Side-chain replacements in a minibinder against FeoA

Our target is ferrous iron transport protein A, FeoA: MLRQDSLSFRGNKPSQAMTLGEARPGFSGTILAVDAAGVEGSLPADELERRLLEMGLMEGATVEVRHQGLIKRDPIAVRINGQASFALRRREAAAIFVISNI

We start from this 86-residue minibinder: GRALSADLARFLLYLADEMAELKAQGKLTKKVIKRDKRNALWSMRIFFGDDYDEKKAEELFERLRAIINLPEEEKERRIAEIVRDA

Co-folded model of the target and the binder:
């Protein structure tokens, strides 16, 4: 009917946006942004962002959570673009904003 | 701890299986191995924390590469040895 609602439907709905740090094994999604501001960890925020980007964690990449650790469900094993896995702590993964695949 | 060692062993098995699949597809090139090594070393920093040693991690990765084509049960046994030695 009225298609001028694109401003209202720009995909800003909070229920579809989350961080990878909240994902459980079996999650499959697409990265919307990487922003480590306010994320606590062993690395400074800009260093963390740089390393995540070097591993291919960037806007548009597909990510899957393969499993989680037995202790506190941490770390998670993440696979990027169906190719390779690496481990992340959930607090570091909180820097990675994702949307679930449909 | 022992739970962390089990988590590392499971992760290493995933990584070995992924490399073996890429090799079977003819896609385990030098560039891909370099990427996988970088990701593995990053991951080992997570598992080892303050005990992380880059040279030891590189040796661990090379031991893992050497066993990627073994049958799954044998791969699991070898990975358990690798983790115990670390």
């Amino acid at each position: 009917m009225l298609r001028q609602d694109s401003l209202s439907f720009r995909g800003n709905k909070p229920s579809q946006a989350m961080t990878l740090g909240e994902a459980r094994p079996g999650f499959s999604g697409t990265i919307l942004a990487v922003d480590a501001a306010g994320v606590e960890g062993s690395l400074p925020a800009d260093e963390l962002e740089r390393r995540l980007l070097e591993m291919g964690l960037m806007e548009g990449a597909t990510v899957e959570v393969r499993h989680q650790g037995l202790i506190k469900r941490d770390p998670i094993a993440v696979r990027i673009n169906g190719q390779a896995s690496f481990a992340l702590r959930r607090r570091e993964a909180a820097a990675i904003f994702v949307i679930s695949n449909i | 701890g022992r739970a962390l060692s089990a988590d590392l062993a499971r992760f290493l098995l995933y990584l070995a299986d992924e490399m073996a699949e890429l090799k079977a597809q003819g896609k385990l090139t030098k560039k891909v191995i370099k990427r996988d090594k970088r990701n593995a070393l990053w991951s080992m920093r997570i598992f080892f924390g303050d005990d992380y040693d880059e040279k030891k991690a590189e040796e661990l990765f090379e031991r893992l590469r050497a066993i990627i084509n073994l049958p799954e049960e044998e791969k699991e046994r070898r990975i358990a040895e690798i983790v115990r030695d670390a």

Every structure and every change in binding here is a computational prediction, with nothing measured at the bench.

The first candidate carries W42F, in binder helix 2. The tryptophan lies against target L43, R51 and M55 and hydrogen-bonds to the backbone of A87. The candidate ranks worse, so we keep the starting design. Phenylalanine adds target L48 and L88 but cannot make the hydrogen bond, which may matter in this setting.

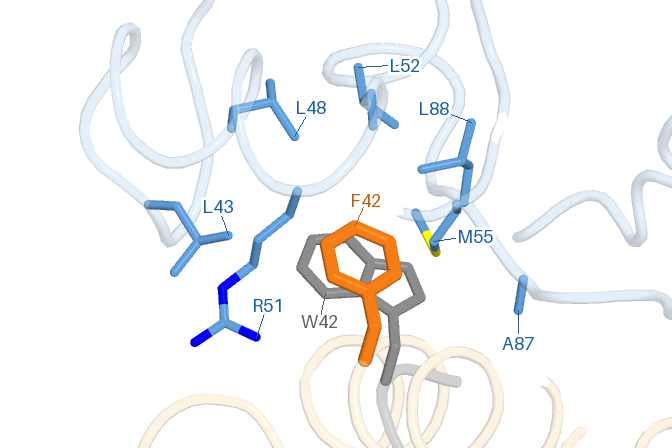
W42F near target R51, M55 and A87, with the old side chain gray, the new one orange and target residues blue. Each close-up shows one of several predicted models, with close polar atoms joined by dashes; the text counts only contacts that most of the models share.

Next, W42M changes the same tryptophan, while D7G removes a helix 1 aspartate that touches target G69 and bonds to the L70 backbone. This ranks far worse, with no reliable placement of the binder. Glycine may loosen the helix, but either replacement could be responsible.

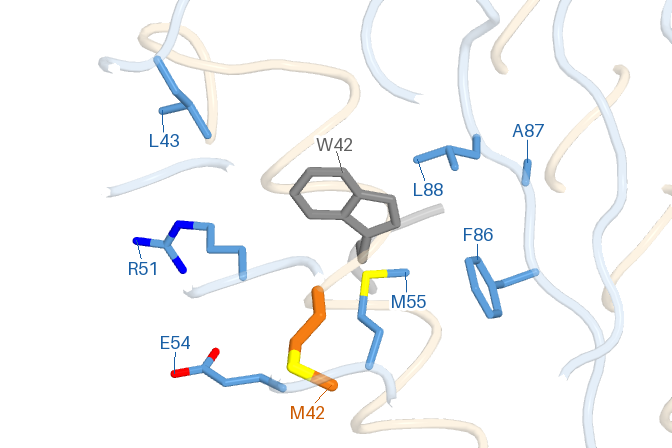
W42M beside target L43, R51 and M55.

Now take E18L, L22T, N39W and S43W. Binder E18 bonds with target R66 and S85, L22 grazes target Q83, N39 rests on target F86, and S43 bonds to the target's A87 backbone. The set is predicted to be strongly deleterious. No convincing complex emerges, perhaps because polar bonds vanish as two bulky rings arrive.

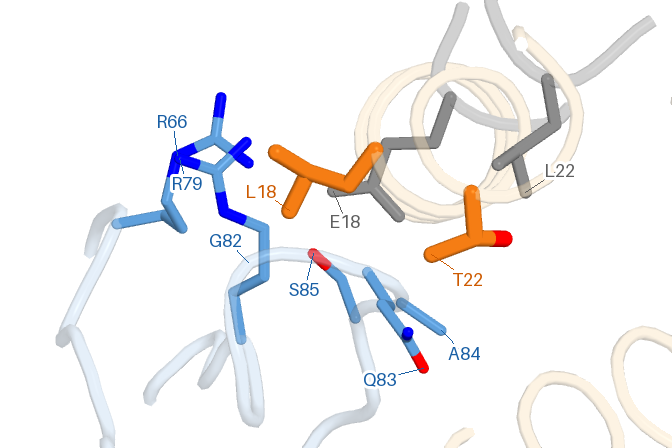
E18L and L22T, overlaid on the earlier pose, near target R66, Q83 and S85.

What about N39L alone, at the asparagine resting on target F86? It ranks far worse, and the binding mode becomes uncertain. Leucine would seem a natural neighbor for an aromatic ring, so the contacts offer no explanation.

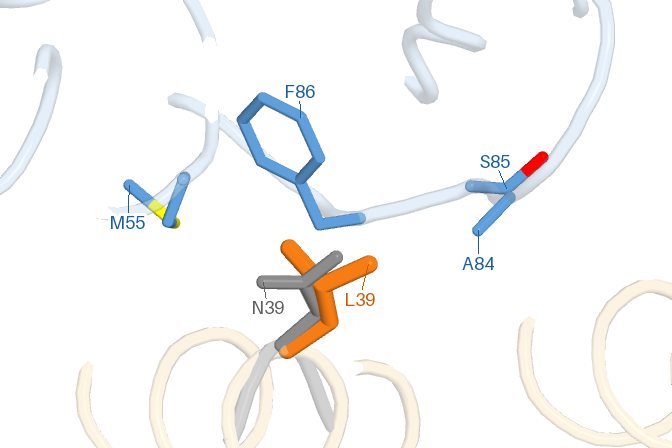
N39L, overlaid on the earlier pose, beside target M55 and F86.

We turn to D7L, L15V, E18L and R35N. Binder D7 bonds to target L70, E18 to target R66 and S85, and R35 to target Q83, while L15 has no consistent partner. The candidate ranks far worse and finds no settled position, plausibly from losing several polar anchors together.

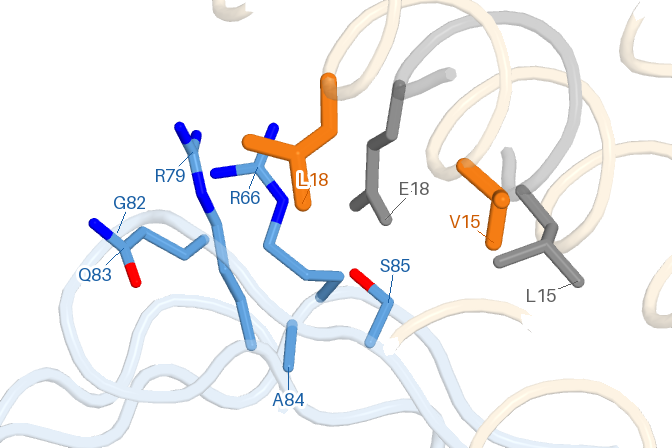
E18L and L15V with target R66, R79 and S85.

F47Q replaces a helix 2 ring that covers target P75 and A87. The prediction is strongly deleterious, with no dependable complex. Glutamine is probably too polar for this nonpolar patch.

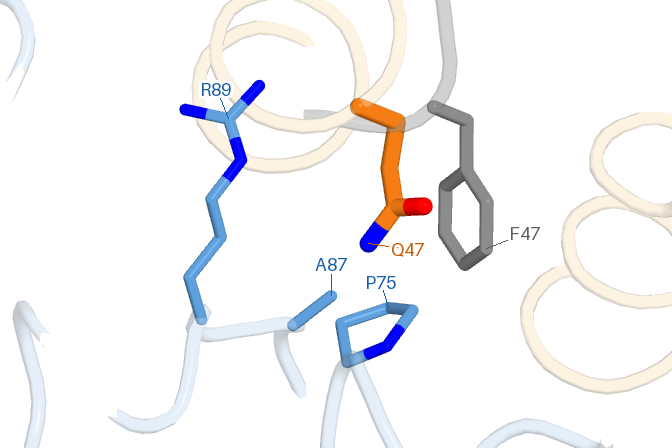
F47Q, overlaid on the earlier pose, near target P75, A87 and R89.

L4A shortens a helix 1 leucine that only brushes target I71. It ranks better and becomes the best design so far. Alanine makes no lasting contact, but binder E18 gains a salt bridge to target R79 and binder F11 reaches target H67, while binder Y14 leaves target R66. The benefit therefore looks indirect, perhaps a small resettling of the helix.

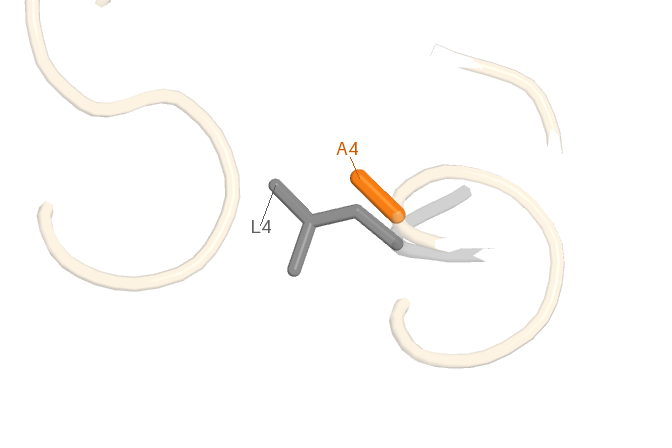
L4A, with no target residue near enough to draw.

On that background come F11T, E18I, W42E and F47M. In order, the old residues meet the target at H67, S85 and F86; at R66, R79 and S85; at R51, M55 and A87; and at P75 and A87. This ranks far worse. The binder shifts, with its E42 pairing with target R51 but also approaching the negative E54, and its M47 moving to target R89. Losing three rings and two salt bridges probably outweighs these new contacts.

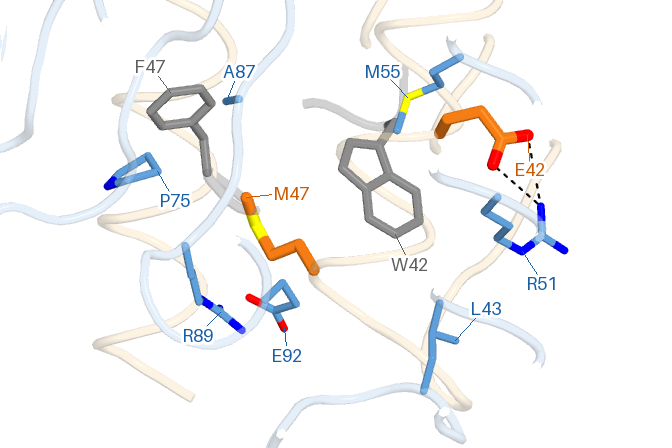
W42E and F47M among target R51, M55, P75 and R89.

E21D and R35K both conserve charge. Binder E21 forms a salt bridge with target R79, and binder R35 bonds to target Q83. The pair ranks far worse. Lysine keeps the bond to Q83, whereas aspartate loses its partner, suggesting that reach matters as well as charge.

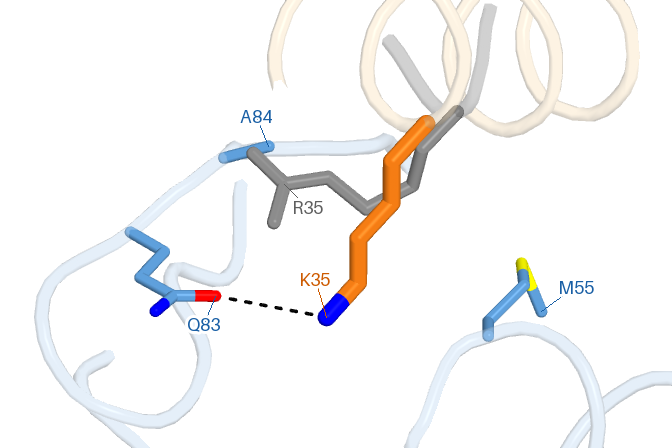
R35K near target M55, Q83 and A84.

Consider E18D, L22F, R35N and R45E. Binder E18 bridges target R66 and R79, L22 skims target G82 and A84, R35 meets target Q83, and R45 sits near the similarly charged target R51. Together they are predicted to be strongly deleterious, leaving no trustworthy pose. Shortening E18 may cost more than any relief of repulsion provides.

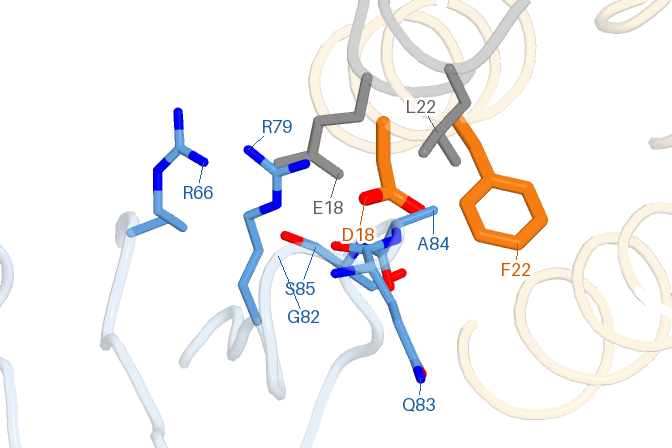
E18D and L22F, overlaid on the earlier pose, near target R66, R79 and A84.

Another candidate combines R10Y, F11T, R35N and N39W. Binder R10 and F11 both touch target H67, F11 and N39 share target F86, and R35 bonds to target Q83. It ranks far worse, and its placement is unresolved. Losing the F11 ring is one plausible cause.

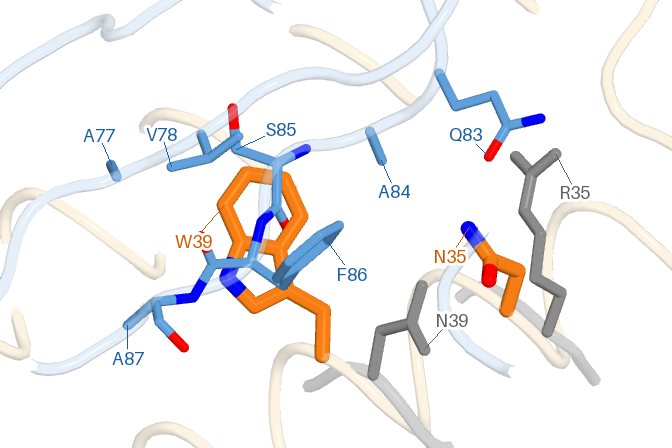
N39W and R35N, overlaid on the earlier pose, by target Q83 and F86.

Then we have E18H, E21D, R38V and I46W. Both glutamates pair with target R79, the arginine bonds to the target's E54 backbone, and the isoleucine nestles against target P75 and A87 through R89. The result ranks far worse, without a clear binding mode. Weakened charge pairing and crowding by tryptophan could both contribute.

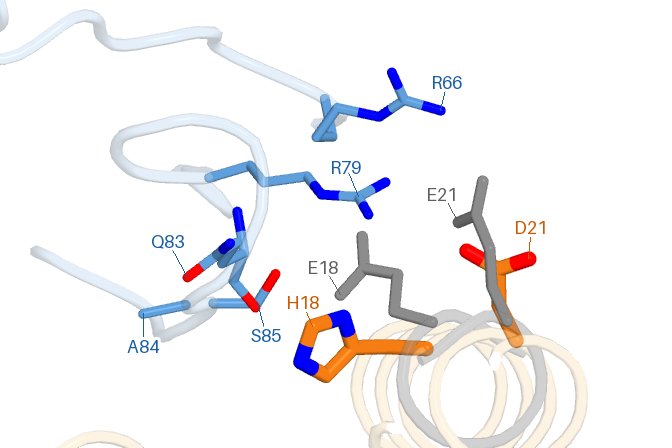
E18H and E21D with target R66, R79 and S85.

Y14Q and I46A trim a tyrosine lying on target H67 and that same isoleucine. The pair is predicted to be beneficial, and both join L4A in the best design so far. Glutamine hydrogen-bonds to target H67 and touches R66, while alanine retains target P75. Binder N39, W42 and S43 gain packing, although W42 loses its hydrogen bond. Less bulk may let helix 2 settle closer, but we cannot credit either replacement separately.

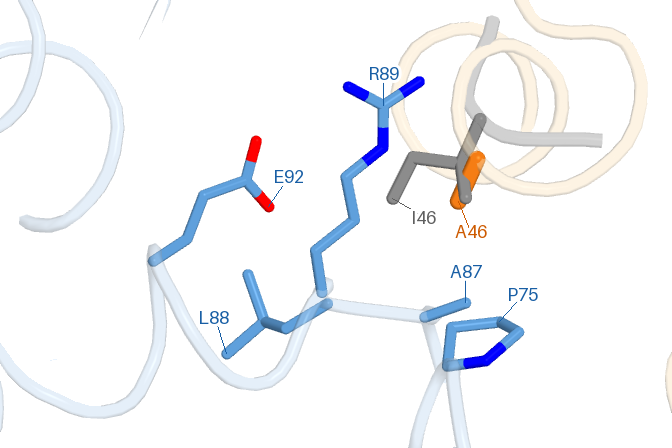
I46A beside target P75, A87, L88 and R89.

Next come R10E, M19R, D36T and W42L. Binder R10 touches target H67, M19 and D36 graze target A84, and W42 spreads across target L43, L48, R51, M55 and E92. This ranks far worse, and no credible pose results. Leucine may be too small to stand in for the ring, though the other replacements cloud that reading.

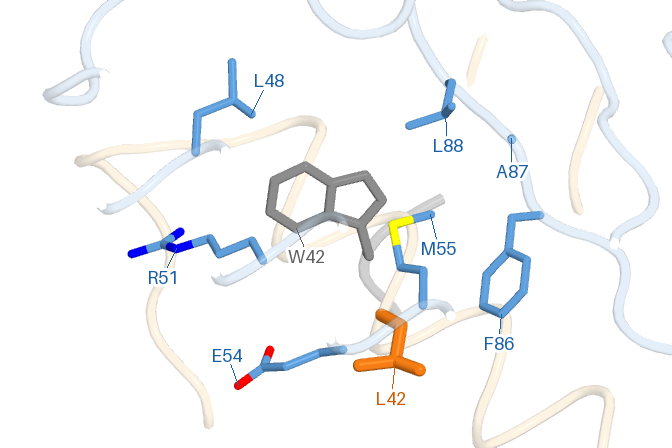
W42L among target L48, R51 and M55.

With D36L, N39K, L60M and I79V, we change an aspartate near target A84, an asparagine on target M55 and F86, and two residues in helices 3 and 4 without stable target contacts. The prediction is strongly deleterious. Lysine keeps target M55 but loses F86, and binder E18 loses its salt bridge to target R66. A charge at binder position 39 probably suits these greasy neighbors poorly.

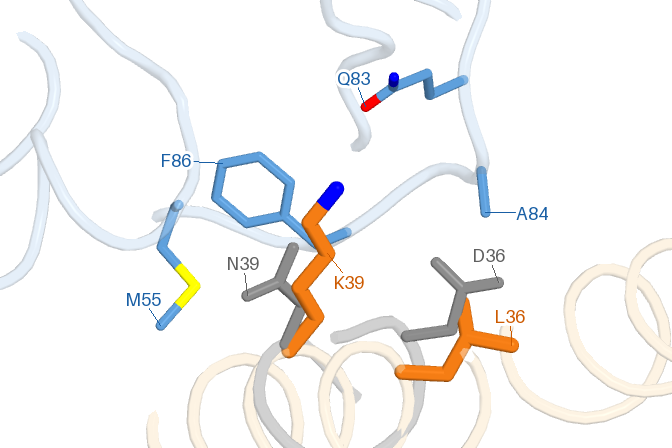
N39K and D36L near target M55, A84 and F86.

Now consider S5E, Q14L, N39L and W42F. The serine has no regular partner, the glutamine meets target R66 and H67, the asparagine target M55 and F86, and the tryptophan the target patch around L48 and R51. The candidate ranks better, and all four are carried forward. Binder E5 makes no steady contact, and L14 lies against target R66 and S85. Binder L39 and F42 both touch target M55 and F86, suggesting a continuous hydrophobic surface, while the salt bridge from binder E21 is lost. Remember that N39L and W42F each ranked lower alone, so their value seems to depend on each other or on the surrounding replacements.

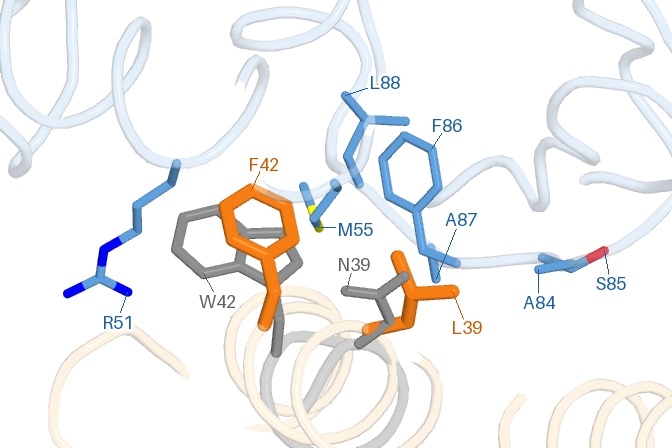
W42F and N39L with target R51, M55, A84 and F86.

L39N and F42W restore the original residues at those two positions over target M55 and F86. This ranks far worse. Both restored residues touch target M55, but neither reaches F86. That supports a contribution from leucine and phenylalanine as a pair, probably through their shared cover of that ring.

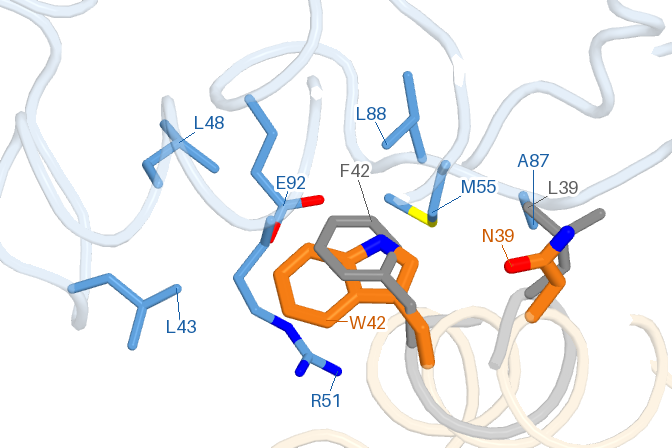
F42W and L39N near target L43, L48, R51 and M55.

The best design overall carries L4A, S5E, Y14L, N39L, W42F and I46A, and it ranks far better than the start, with a confidently predicted interface: GRAAEADLARFLLLLADEMAELKAQGKLTKKVIKRDKRLALFSMRAFFGDDYDEKKAEELFERLRAIINLPEEEKERRIAEIVRDA

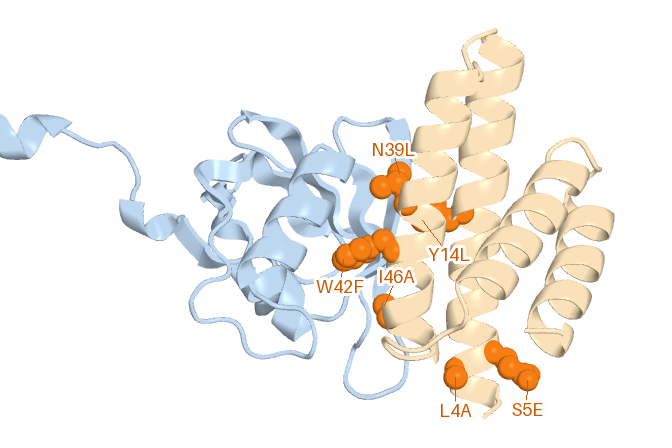
The final complex, with the target pale blue, the binder pale orange and side chains that differ from the start as orange spheres.

So what does FeoA want from a binder? On helix 1, the predictions favor glutamate at 18, long enough to reach target R66, R79 and S85, and an aromatic ring at 11 against target A77 and S85 through A87. Leucine fits at 14, and aspartate at 7 bonds to the target's L70 backbone. These preferences rest on contacts and grouped replacements, since none of these positions is changed alone.

On helix 2, they favor leucine at 39 together with phenylalanine at 42 over target M55 and F86, serine at 43 for the target's A87 backbone, and phenylalanine at 47 on target P75. Small residues suit binder positions 4 and 46. The predictions argue against a polar residue at 47 and, less directly, against charge or great bulk at 39, a nonaromatic residue at 42, and shortening or neutralizing E18. They also favor judging neighbors together, because a replacement that ranks worse alone can belong to a combination that ranks better.